# A nanobody on the edge strand of SecB

## The target and its site

The target was the protein-export chaperone SecB from Caulobacteraceae, a bacterial protein that holds other proteins in an unfolded state before export. The chain modelled here may be only one domain of it.

Target sequence: MDVRPEVDMGVEMNAKGRPDGLFEVDLKLSVKATNPEGPVFNIELVYGGLFQLANVPQHMVEPTLLVECPRYLFPFARRIVADVTADGGFFPPFMVEPIDFAALYMSQKASGAIGETAGQA

The binder was a nanobody, a single antibody domain that reaches its target mainly through three loops, CDR1, CDR2 and CDR3. Residues are numbered sequentially along each chain as shown.

Starting nanobody: QVQLQQSGGGLVQAGGSLRLSCAASGRTSSLLLMGWFRQAPGKEREFVGGIKLLSGRTTYADSVRGRFTISRDDAKATVYLQMNSLKPEDTAVYYCATSYFNSFSSASEDYVIWGQGTQVTVSS

Predicted complex (target, then binder):
């Protein structure tokens, strides 16, 4: 392990509702490690949870789903990435750095990127 | 359980304006997307525009961009379609529809609950 790989990381947050009034919230982590000799590992993780919102004003529902909920999901997603890289023989295991979900949400909100998939004419 | 009740519509001269309403009832707290569609006689249903119910962001089909505006009244659980500078080719039955997705979609199959439709007729 003479050369530490360069790591590119992507983070996405998404939410959808359910007929039962719950929300599904997904935290997507994309982690790509490369060195001068080529790719080392490439991880795509979606870690989701079911959330019930109580007494949340309408204007706070989106930040709750896309900032607060991902904060609860992150420790588990971080552990899975570390475990997968350890099982792949990488030492030390890759530990995703803490994520400022509020800053990311505000940046994505300003650009219009939150929840965009298709359908725009 | 969720129902959409439409109102508005009618006959208007070219260049005129109308506002359509779509009122949601039932368990609406987890609905995240509202779309407007229209269907002219002998044509397929086409997407007009949509609104994300959490953020208020909107998108529009090119044929109506700049003329139609989608807005909402959260206190009444109601979404509006303001149609300005109407043309005879805007004549159609207009439908509102809603979804649990938090991403825009122009595909009608992504919408799970539909309003009953309202006729808009634009005379030349």

The site had three parts. A strand segment ran from the target's Asn14 to Arg18, turned through Pro19 and Asp20, and continued from Gly21 to Phe23. Beside it lay a helix face with Gln58, Val61, Glu62, Leu65 and Leu66. A loop near the end of the chain, from Gly112 to Glu116 and beyond, closed the third side. The surface was therefore mixed: glycines and greasy patches, with Lys16 and Arg18 on one hand and Asp20, Glu62 and Glu116 on the other.

Structures and outcomes alike were computed: each verdict below is a forecast drawn from a modelled interface, not a measurement.

## The strand from Gly17 to Phe23

The first step was the replacement Tyr100 to Arg in the binder's CDR3. Tyr100 paired backbone to backbone with the target's Gly17 and lay against Gly17, Arg18 and Pro19. As long as Arg100 was included, the binder was predicted to underperform the best design so far by a wide margin, so the starting nanobody stayed in place. The model could not settle the variant on the target with any assurance. Arginine has no aromatic ring to spread over this stretch, which is the likely reason.

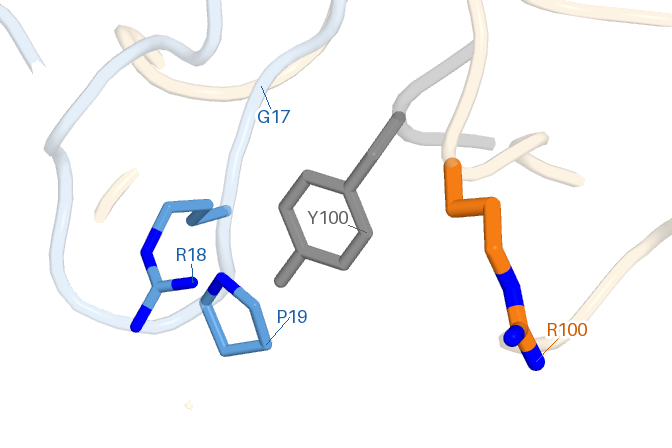
Close-up of Tyr100 to Arg, laid onto the earlier design's pose, with the old side chain in gray, the new one in orange and the target's Gly17, Arg18 and Pro19 in blue. Throughout, dashed lines are the polar contacts of just the one model drawn; the discussion ignores those that don't recur across predictions.

The next step joined two replacements, Ser30 to Thr in CDR1 and Asn102 to Tyr in CDR3. Ser30 sat against the target's Gly17, Gly21 and Phe23, and its side chain hydrogen-bonded to the backbone of Arg18. Asn102 only grazed Ala15, Glu62 and Gly115. When tested, the pair was predicted to come out ahead of the best design so far, and it was carried forward. Thr30 kept every contact of Ser30. Tyr102 paired with Ala15 through the backbone, hydrogen-bonded to Glu62 and covered Ala15, Glu62, Leu66 and Ile114, while the binder's Arg27 let go of Asp20. The larger aromatic side chain at 102 probably helped, but the two changes were not separated.

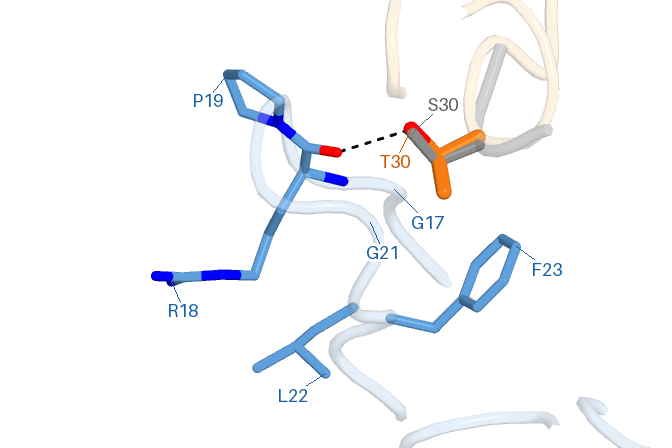
Close-up of Ser30 to Thr, with the target's Gly17, Arg18, Pro19, Gly21, Leu22 and Phe23.

Leu32 to Thr followed, in CDR1. Leu32 rested on the target's Lys16 and Phe23. With Thr32, the binder likely ranked far below the best design so far, by prediction, and the leucine was kept. Thr32 held no lasting contact and the whole pose shifted: Thr30 lost its hold on Gly17, Arg18 and Gly21, while Lys52 formed a salt bridge with Glu62. Threonine is smaller and more polar than leucine, so it probably filled the greasy spot by Phe23 poorly.

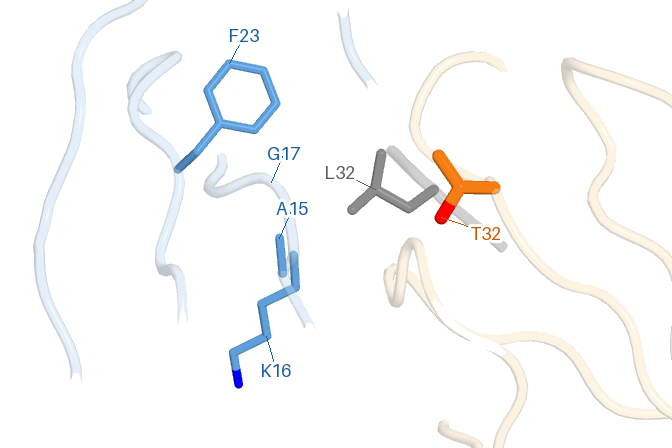
Close-up of Leu32 to Thr, with the target's Ala15, Lys16, Gly17 and Phe23.

## CDR3 along Asn14 to Pro19

The replacement Phe101 to Asn came next. Phe101, beside Tyr100 in CDR3, leaned on the target's Lys16 and nothing else. For the Asn101 variant, predicted affinity increased relative to the best design so far, and it became the new reference. Asn101 itself made only passing contact with Ala15 and Lys16, while Arg27 regained its hold on Asp20. The contacts explain the gain only in part; a polar side chain may simply suit this lightly covered position better than a large greasy one.

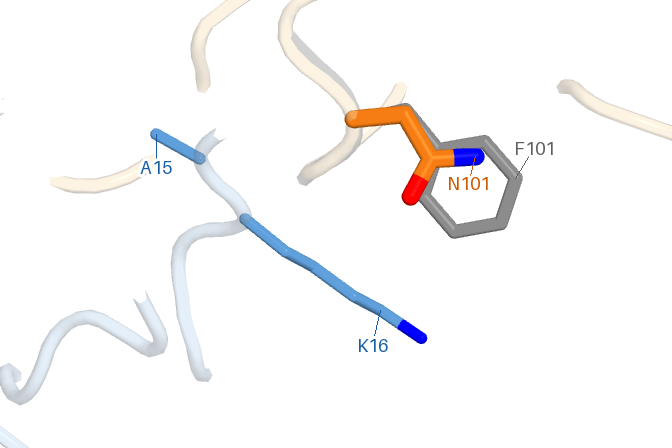
Close-up of Phe101 to Asn, with the target's Ala15 and Lys16.

Ser103 to Thr was tried on that design. The side chain of Ser103 hydrogen-bonded to the target's Asn14 and to the backbone of Gly115. As long as Thr103 was included, the binder was expected to track the best design so far closely, and the serine was retained. Thr103 kept the bond to Asn14 but lost the one to Gly115. Both side chains carry a hydroxyl, which probably accounts for the similarity.

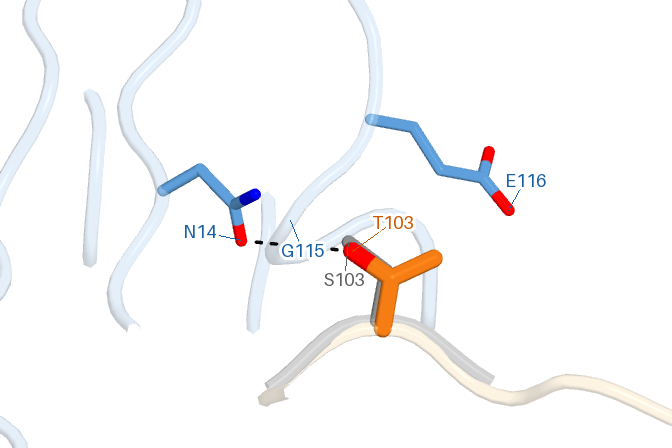
Close-up of Ser103 to Thr, with the target's Asn14, Gly115 and Glu116.

The following step returned to position 100 with Tyr100 to Val. In the current design Tyr100 covered the target's Lys16 as well as Gly17, Arg18 and Pro19, and still paired with Gly17 through the backbone. When tested, Val100 was predicted to come out far behind the best design so far, which was left unchanged. No dependable placement emerged. Valine is greasy but small and not aromatic, so it likely could not replace the tyrosine's broad cover.

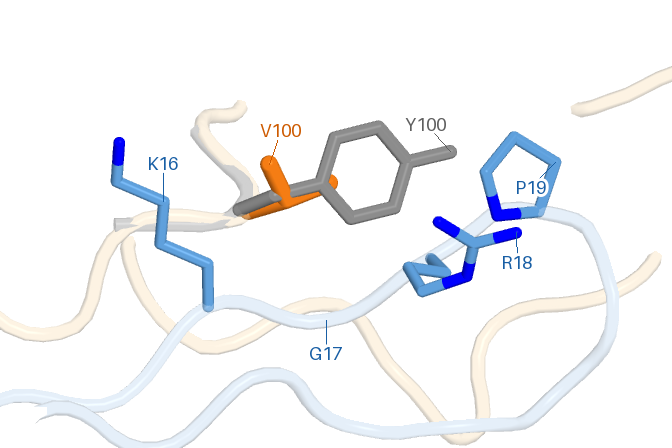
Close-up of Tyr100 to Val, with the target's Lys16, Gly17, Arg18 and Pro19.

Then Arg57 to Thr in CDR2 was combined with Tyr100 to Gln in CDR3. Arg57 touched only the target's Gly112; Tyr100 had the contacts just described. With both replacements, the binder likely ranked far below the best design so far, by prediction, and neither was adopted. The model again gave no trustworthy pose. Loss of the aromatic ring at 100 would fit the earlier results there, although this pair cannot by itself divide the blame.

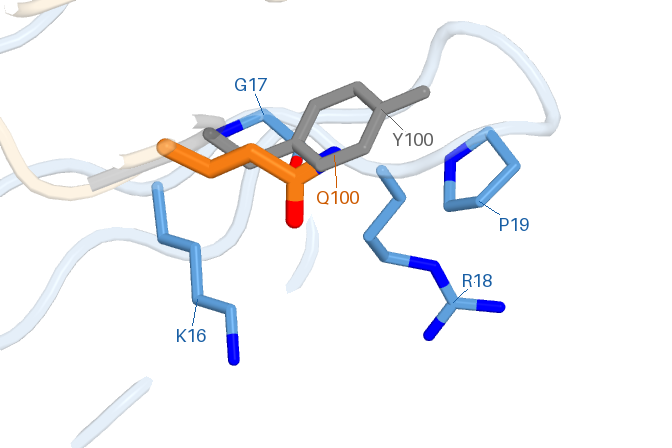
Close-up of Tyr100 to Gln, with the target's Lys16, Gly17, Arg18 and Pro19.

Tyr100 to Asn tested the same position alone, against the same four target residues. For this variant, predicted affinity decreased greatly relative to the best design so far, and the tyrosine stayed. Here the pose was readable. Asn100 kept the backbone pairing with Gly17 and added a side-chain hydrogen bond to that residue's backbone, but it no longer covered Lys16, Arg18 or Pro19. Hydrogen bonding at Gly17 was apparently not enough without the ring.

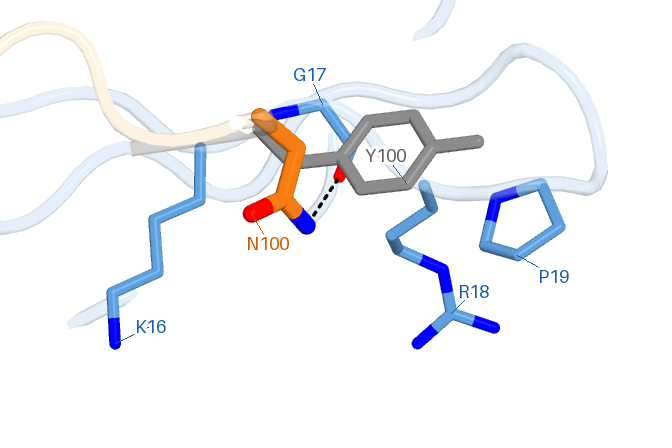
Close-up of Tyr100 to Asn, with the target's Lys16, Gly17, Arg18 and Pro19.

Tyr102 to Arg came after it. Tyr102 paired with the target's Ala15 through the backbone, hydrogen-bonded to Glu62 and lay over Ala15, Glu62, Leu66, Ile114 and Gly115. As long as Arg102 was included, the binder was predicted to stay close to the best design so far, and the tyrosine was kept. Arg102 formed a salt bridge with Glu62 and a hydrogen bond to Asn14, but touched less greasy surface. Opposite charge at Glu62 probably made up for the lost aromatic cover.

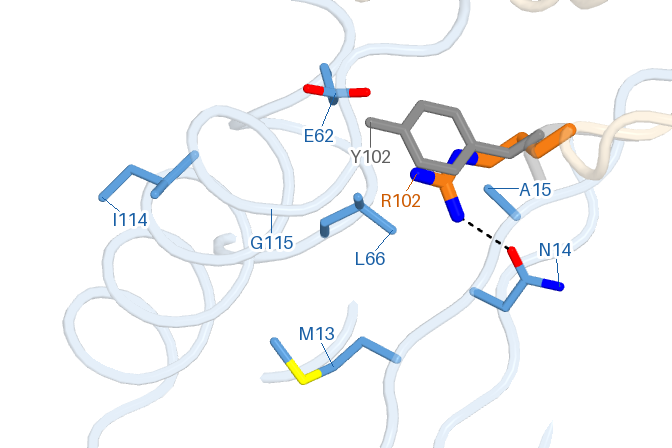
Close-up of Tyr102 to Arg, with the target's Met13, Asn14, Ala15, Glu62, Leu66, Ile114 and Gly115.

## CDR2 on the helix, CDR1 by Phe23

Leu54 to Lys moved attention to CDR2. Leu54 sat on the target's helix, against Val61 and Glu62. When tested, Lys54 was predicted to come out far behind the best design so far, so the leucine remained. No reliable pose was found. A charged side chain was probably a poor substitute for a greasy one next to Val61, even with Glu62 nearby.

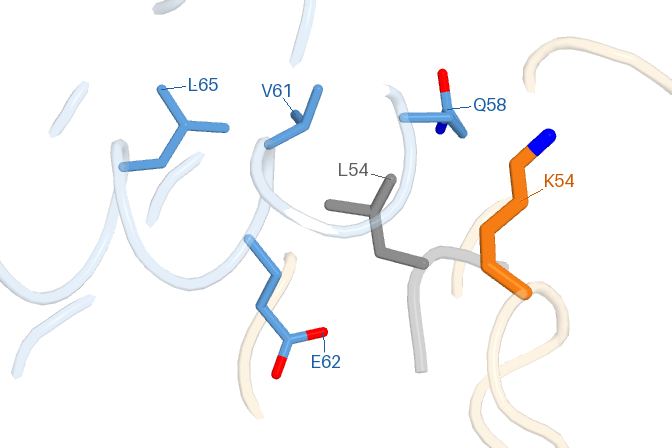
Close-up of Leu54 to Lys, with the target's Gln58, Val61, Glu62 and Leu65.

Arg57 to His was another CDR2 replacement, at the residue touching the target's Gly112. With His57, the binder likely ranked alongside the best design so far, by prediction, and the arginine was kept. His57 made no lasting contact. Arg57 had offered only one light touch in this design, so there was probably little to lose.

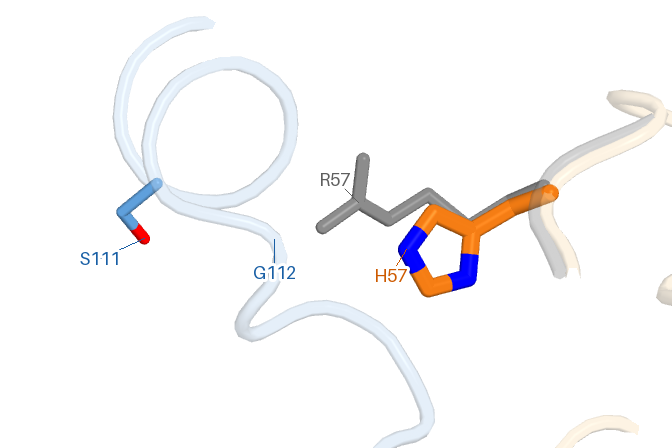
Close-up of Arg57 to His, with the target's Ser111 and Gly112.

Leu32 to Trp went back to CDR1, where Leu32 now covered the target's Ala15, Lys16 and Phe23. For the Trp32 variant, predicted affinity decreased greatly relative to the best design so far, and the leucine stayed. The model found no convincing placement. Tryptophan is greasy but much bulkier, so size is the likely problem.

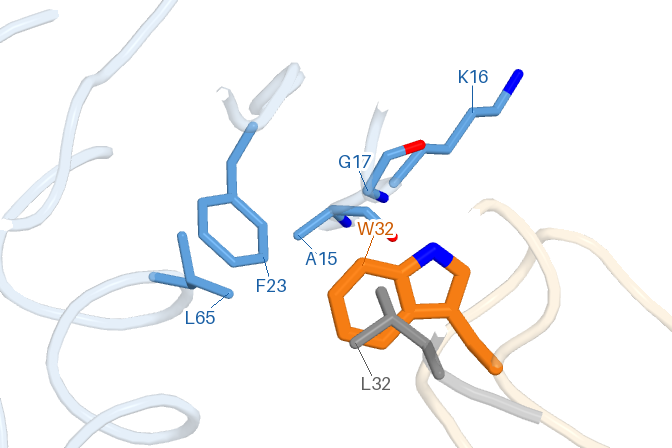
Close-up of Leu32 to Trp, with the target's Ala15, Lys16, Gly17, Phe23 and Leu65.

Leu32 to Pro tested the same spot and the same three contacts. As long as Pro32 was included, the binder was expected to underperform the best design so far by a wide margin, and it was dropped. The nanobody settled in a different pose, with Pro32 making no stable contact. Proline is smaller than leucine and stiffens the backbone, either of which may have cost the fit.

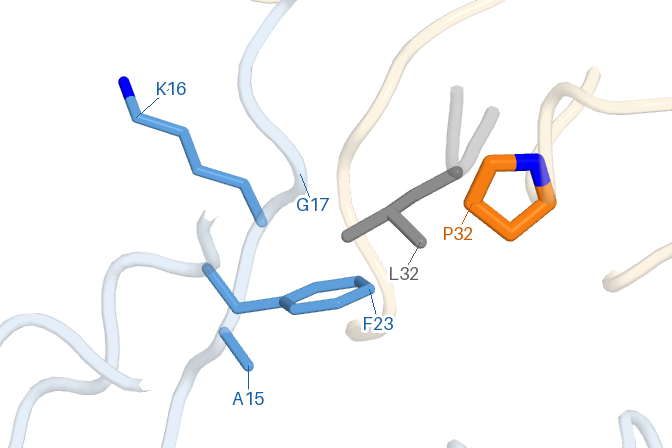
Close-up of Leu32 to Pro, with the target's Ala15, Lys16, Gly17 and Phe23.

## CDR2 and the loop at Glu116

Lys52 to Arg was next in CDR2. The side chain of Lys52 hydrogen-bonded to the backbone of the target's Ile114. When tested, Arg52 was predicted to come out ahead of the best design so far, and it was carried forward. Arg52 formed a salt bridge with Glu116, and the binder's Phe104 paired with Gly115 through the backbone. In exchange, Arg27 lost a hydrogen bond to the backbone of Asp20 and Leu32 lost Ala15. The longer, positively charged arginine probably suited the acidic Glu116.

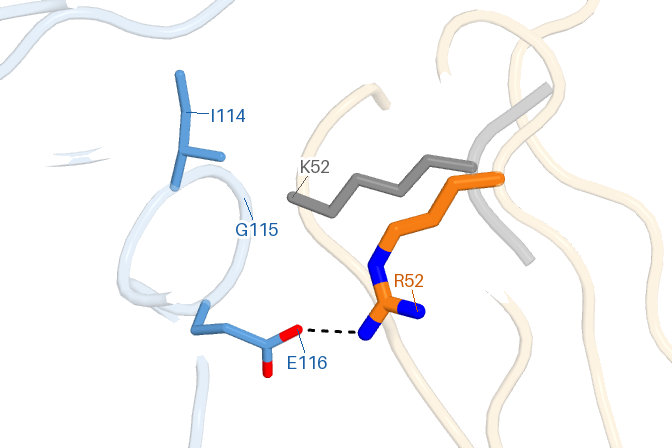
Close-up of Lys52 to Arg, with the target's Ile114, Gly115 and Glu116.

## CDR1 and CDR3 together

Thr30 to Leu and Tyr102 to Ala were then made at once. Thr30 held the target's Gly17, Gly21 and Phe23 and hydrogen-bonded to the backbone of Arg18; Tyr102 spanned Ala15, Glu62, Leu66, Ile114 and Gly115. With both replacements, the binder likely ranked far below the best design so far, by prediction, and both were set aside. No credible pose resulted. Leucine cannot make the threonine's side-chain hydrogen bond and alanine offers little surface, but the two losses were not told apart.

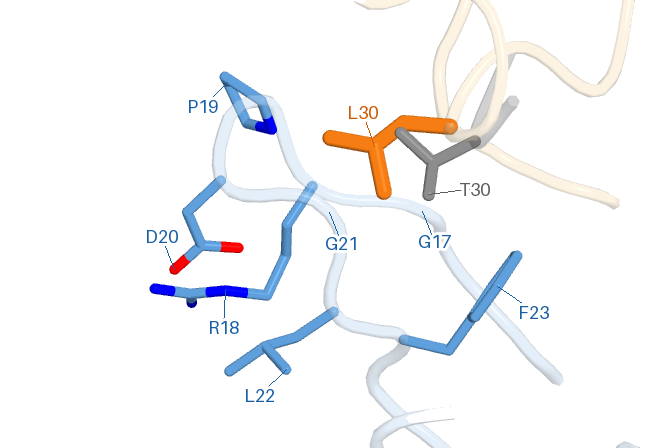
Close-up of Thr30 to Leu, laid onto the earlier design's pose, with the target's Gly17, Arg18, Pro19, Asp20, Gly21, Leu22 and Phe23.

Glu109 to Asp lay farther along CDR3, where Glu109 had no lasting contact with the target. For the Asp109 variant, predicted affinity matched the best design so far, and the glutamate was kept. Asp109 made no contact either, though Arg57 gained a hydrogen bond to the backbone of Gly112. Same charge and a position off the interface probably explain the small effect.

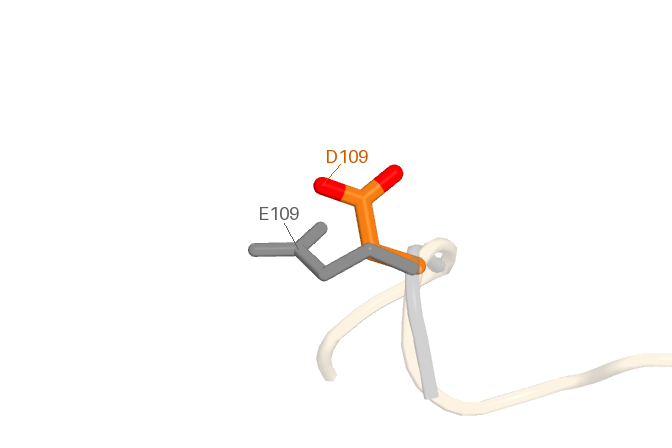
Close-up of Glu109 to Asp, where no target residue is close enough to be drawn.

Arg27 to Tyr in CDR1 was paired with Ser103 to Asp in CDR3. Arg27 hydrogen-bonded to the backbone of the target's Pro19 and rested on Asp20 and Gly21; Ser103 hydrogen-bonded to Asn14. As long as both were included, the binder was predicted to underperform the best design so far, plainly though not drastically, and they were rejected. Tyr27 held nothing lasting and Asp103 only brushed Asn14, while the salt bridge from Arg52 and the pairing of Phe104 disappeared. Losing a positive charge and adding a negative one probably suited a site with Asp20 and Glu116 badly, but the shares are unknown.

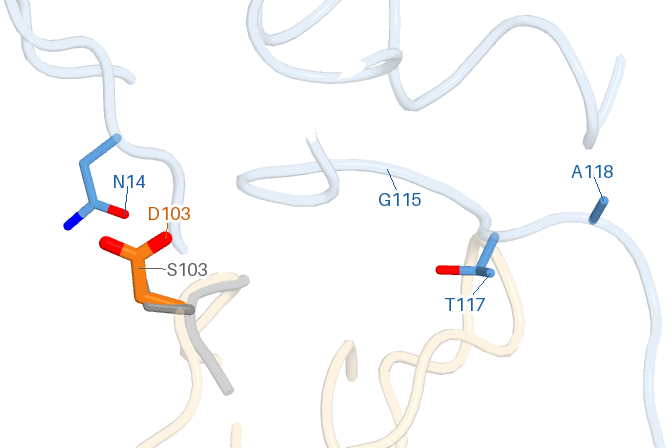
Close-up of Ser103 to Asp, with the target's Asn14, Gly115, Thr117 and Ala118.

## What this site wants from a binder

The overall best design was the one reached with Lys52 to Arg. It also carried Ser30 to Thr, Asn102 to Tyr and Phe101 to Asn, and was predicted to bind far better than the starting nanobody.

Final nanobody: QVQLQQSGGGLVQAGGSLRLSCAASGRTSTLLLMGWFRQAPGKEREFVGGIRLLSGRTTYADSVRGRFTISRDDAKATVYLQMNSLKPEDTAVYYCATSYNYSFSSASEDYVIWGQGTQVTVSS

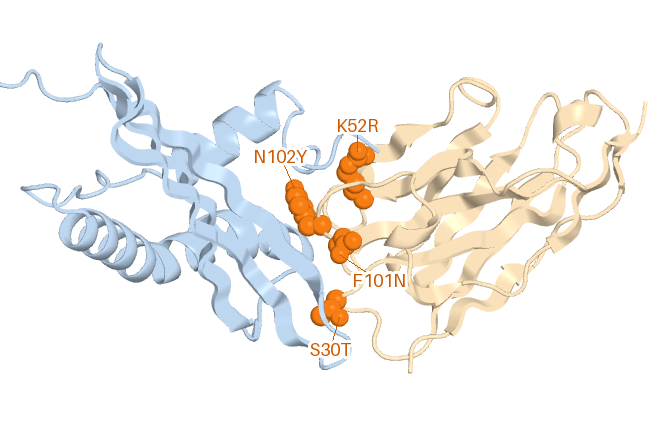
The whole final complex, target in pale blue and binder in pale orange, with the side chains that differ from the start as orange spheres.

The predictions favor a binder that keeps Tyr100 over the target's Lys16 to Pro19. Arginine, valine and asparagine each failed there alone, and backbone pairing with Gly17 did not rescue asparagine. Leu32 by Phe23 looks equally demanding: threonine, proline and tryptophan all fell far behind, which favors a greasy side chain of about leucine's size. Leu54 should stay greasy against Val61, since lysine did badly.

Near the acidic residues, positive charge looks useful. Arginine at 52 was favored over lysine by Glu116, and position 102 accepted either tyrosine or arginine beside Glu62. Alanine at 102 and leucine at 30 are best avoided together, though which one did the harm is open. The same doubt covers tyrosine at 27 and aspartate at 103.

Elsewhere there is more freedom. Position 101 favored asparagine over phenylalanine, position 103 tolerated serine or threonine, and position 109 took either acid. Histidine at 57 cost nothing noticeable, but that was seen before Arg52 arrived; in the final model Arg57 also forms a salt bridge with Glu116, so keeping it is the cautious choice.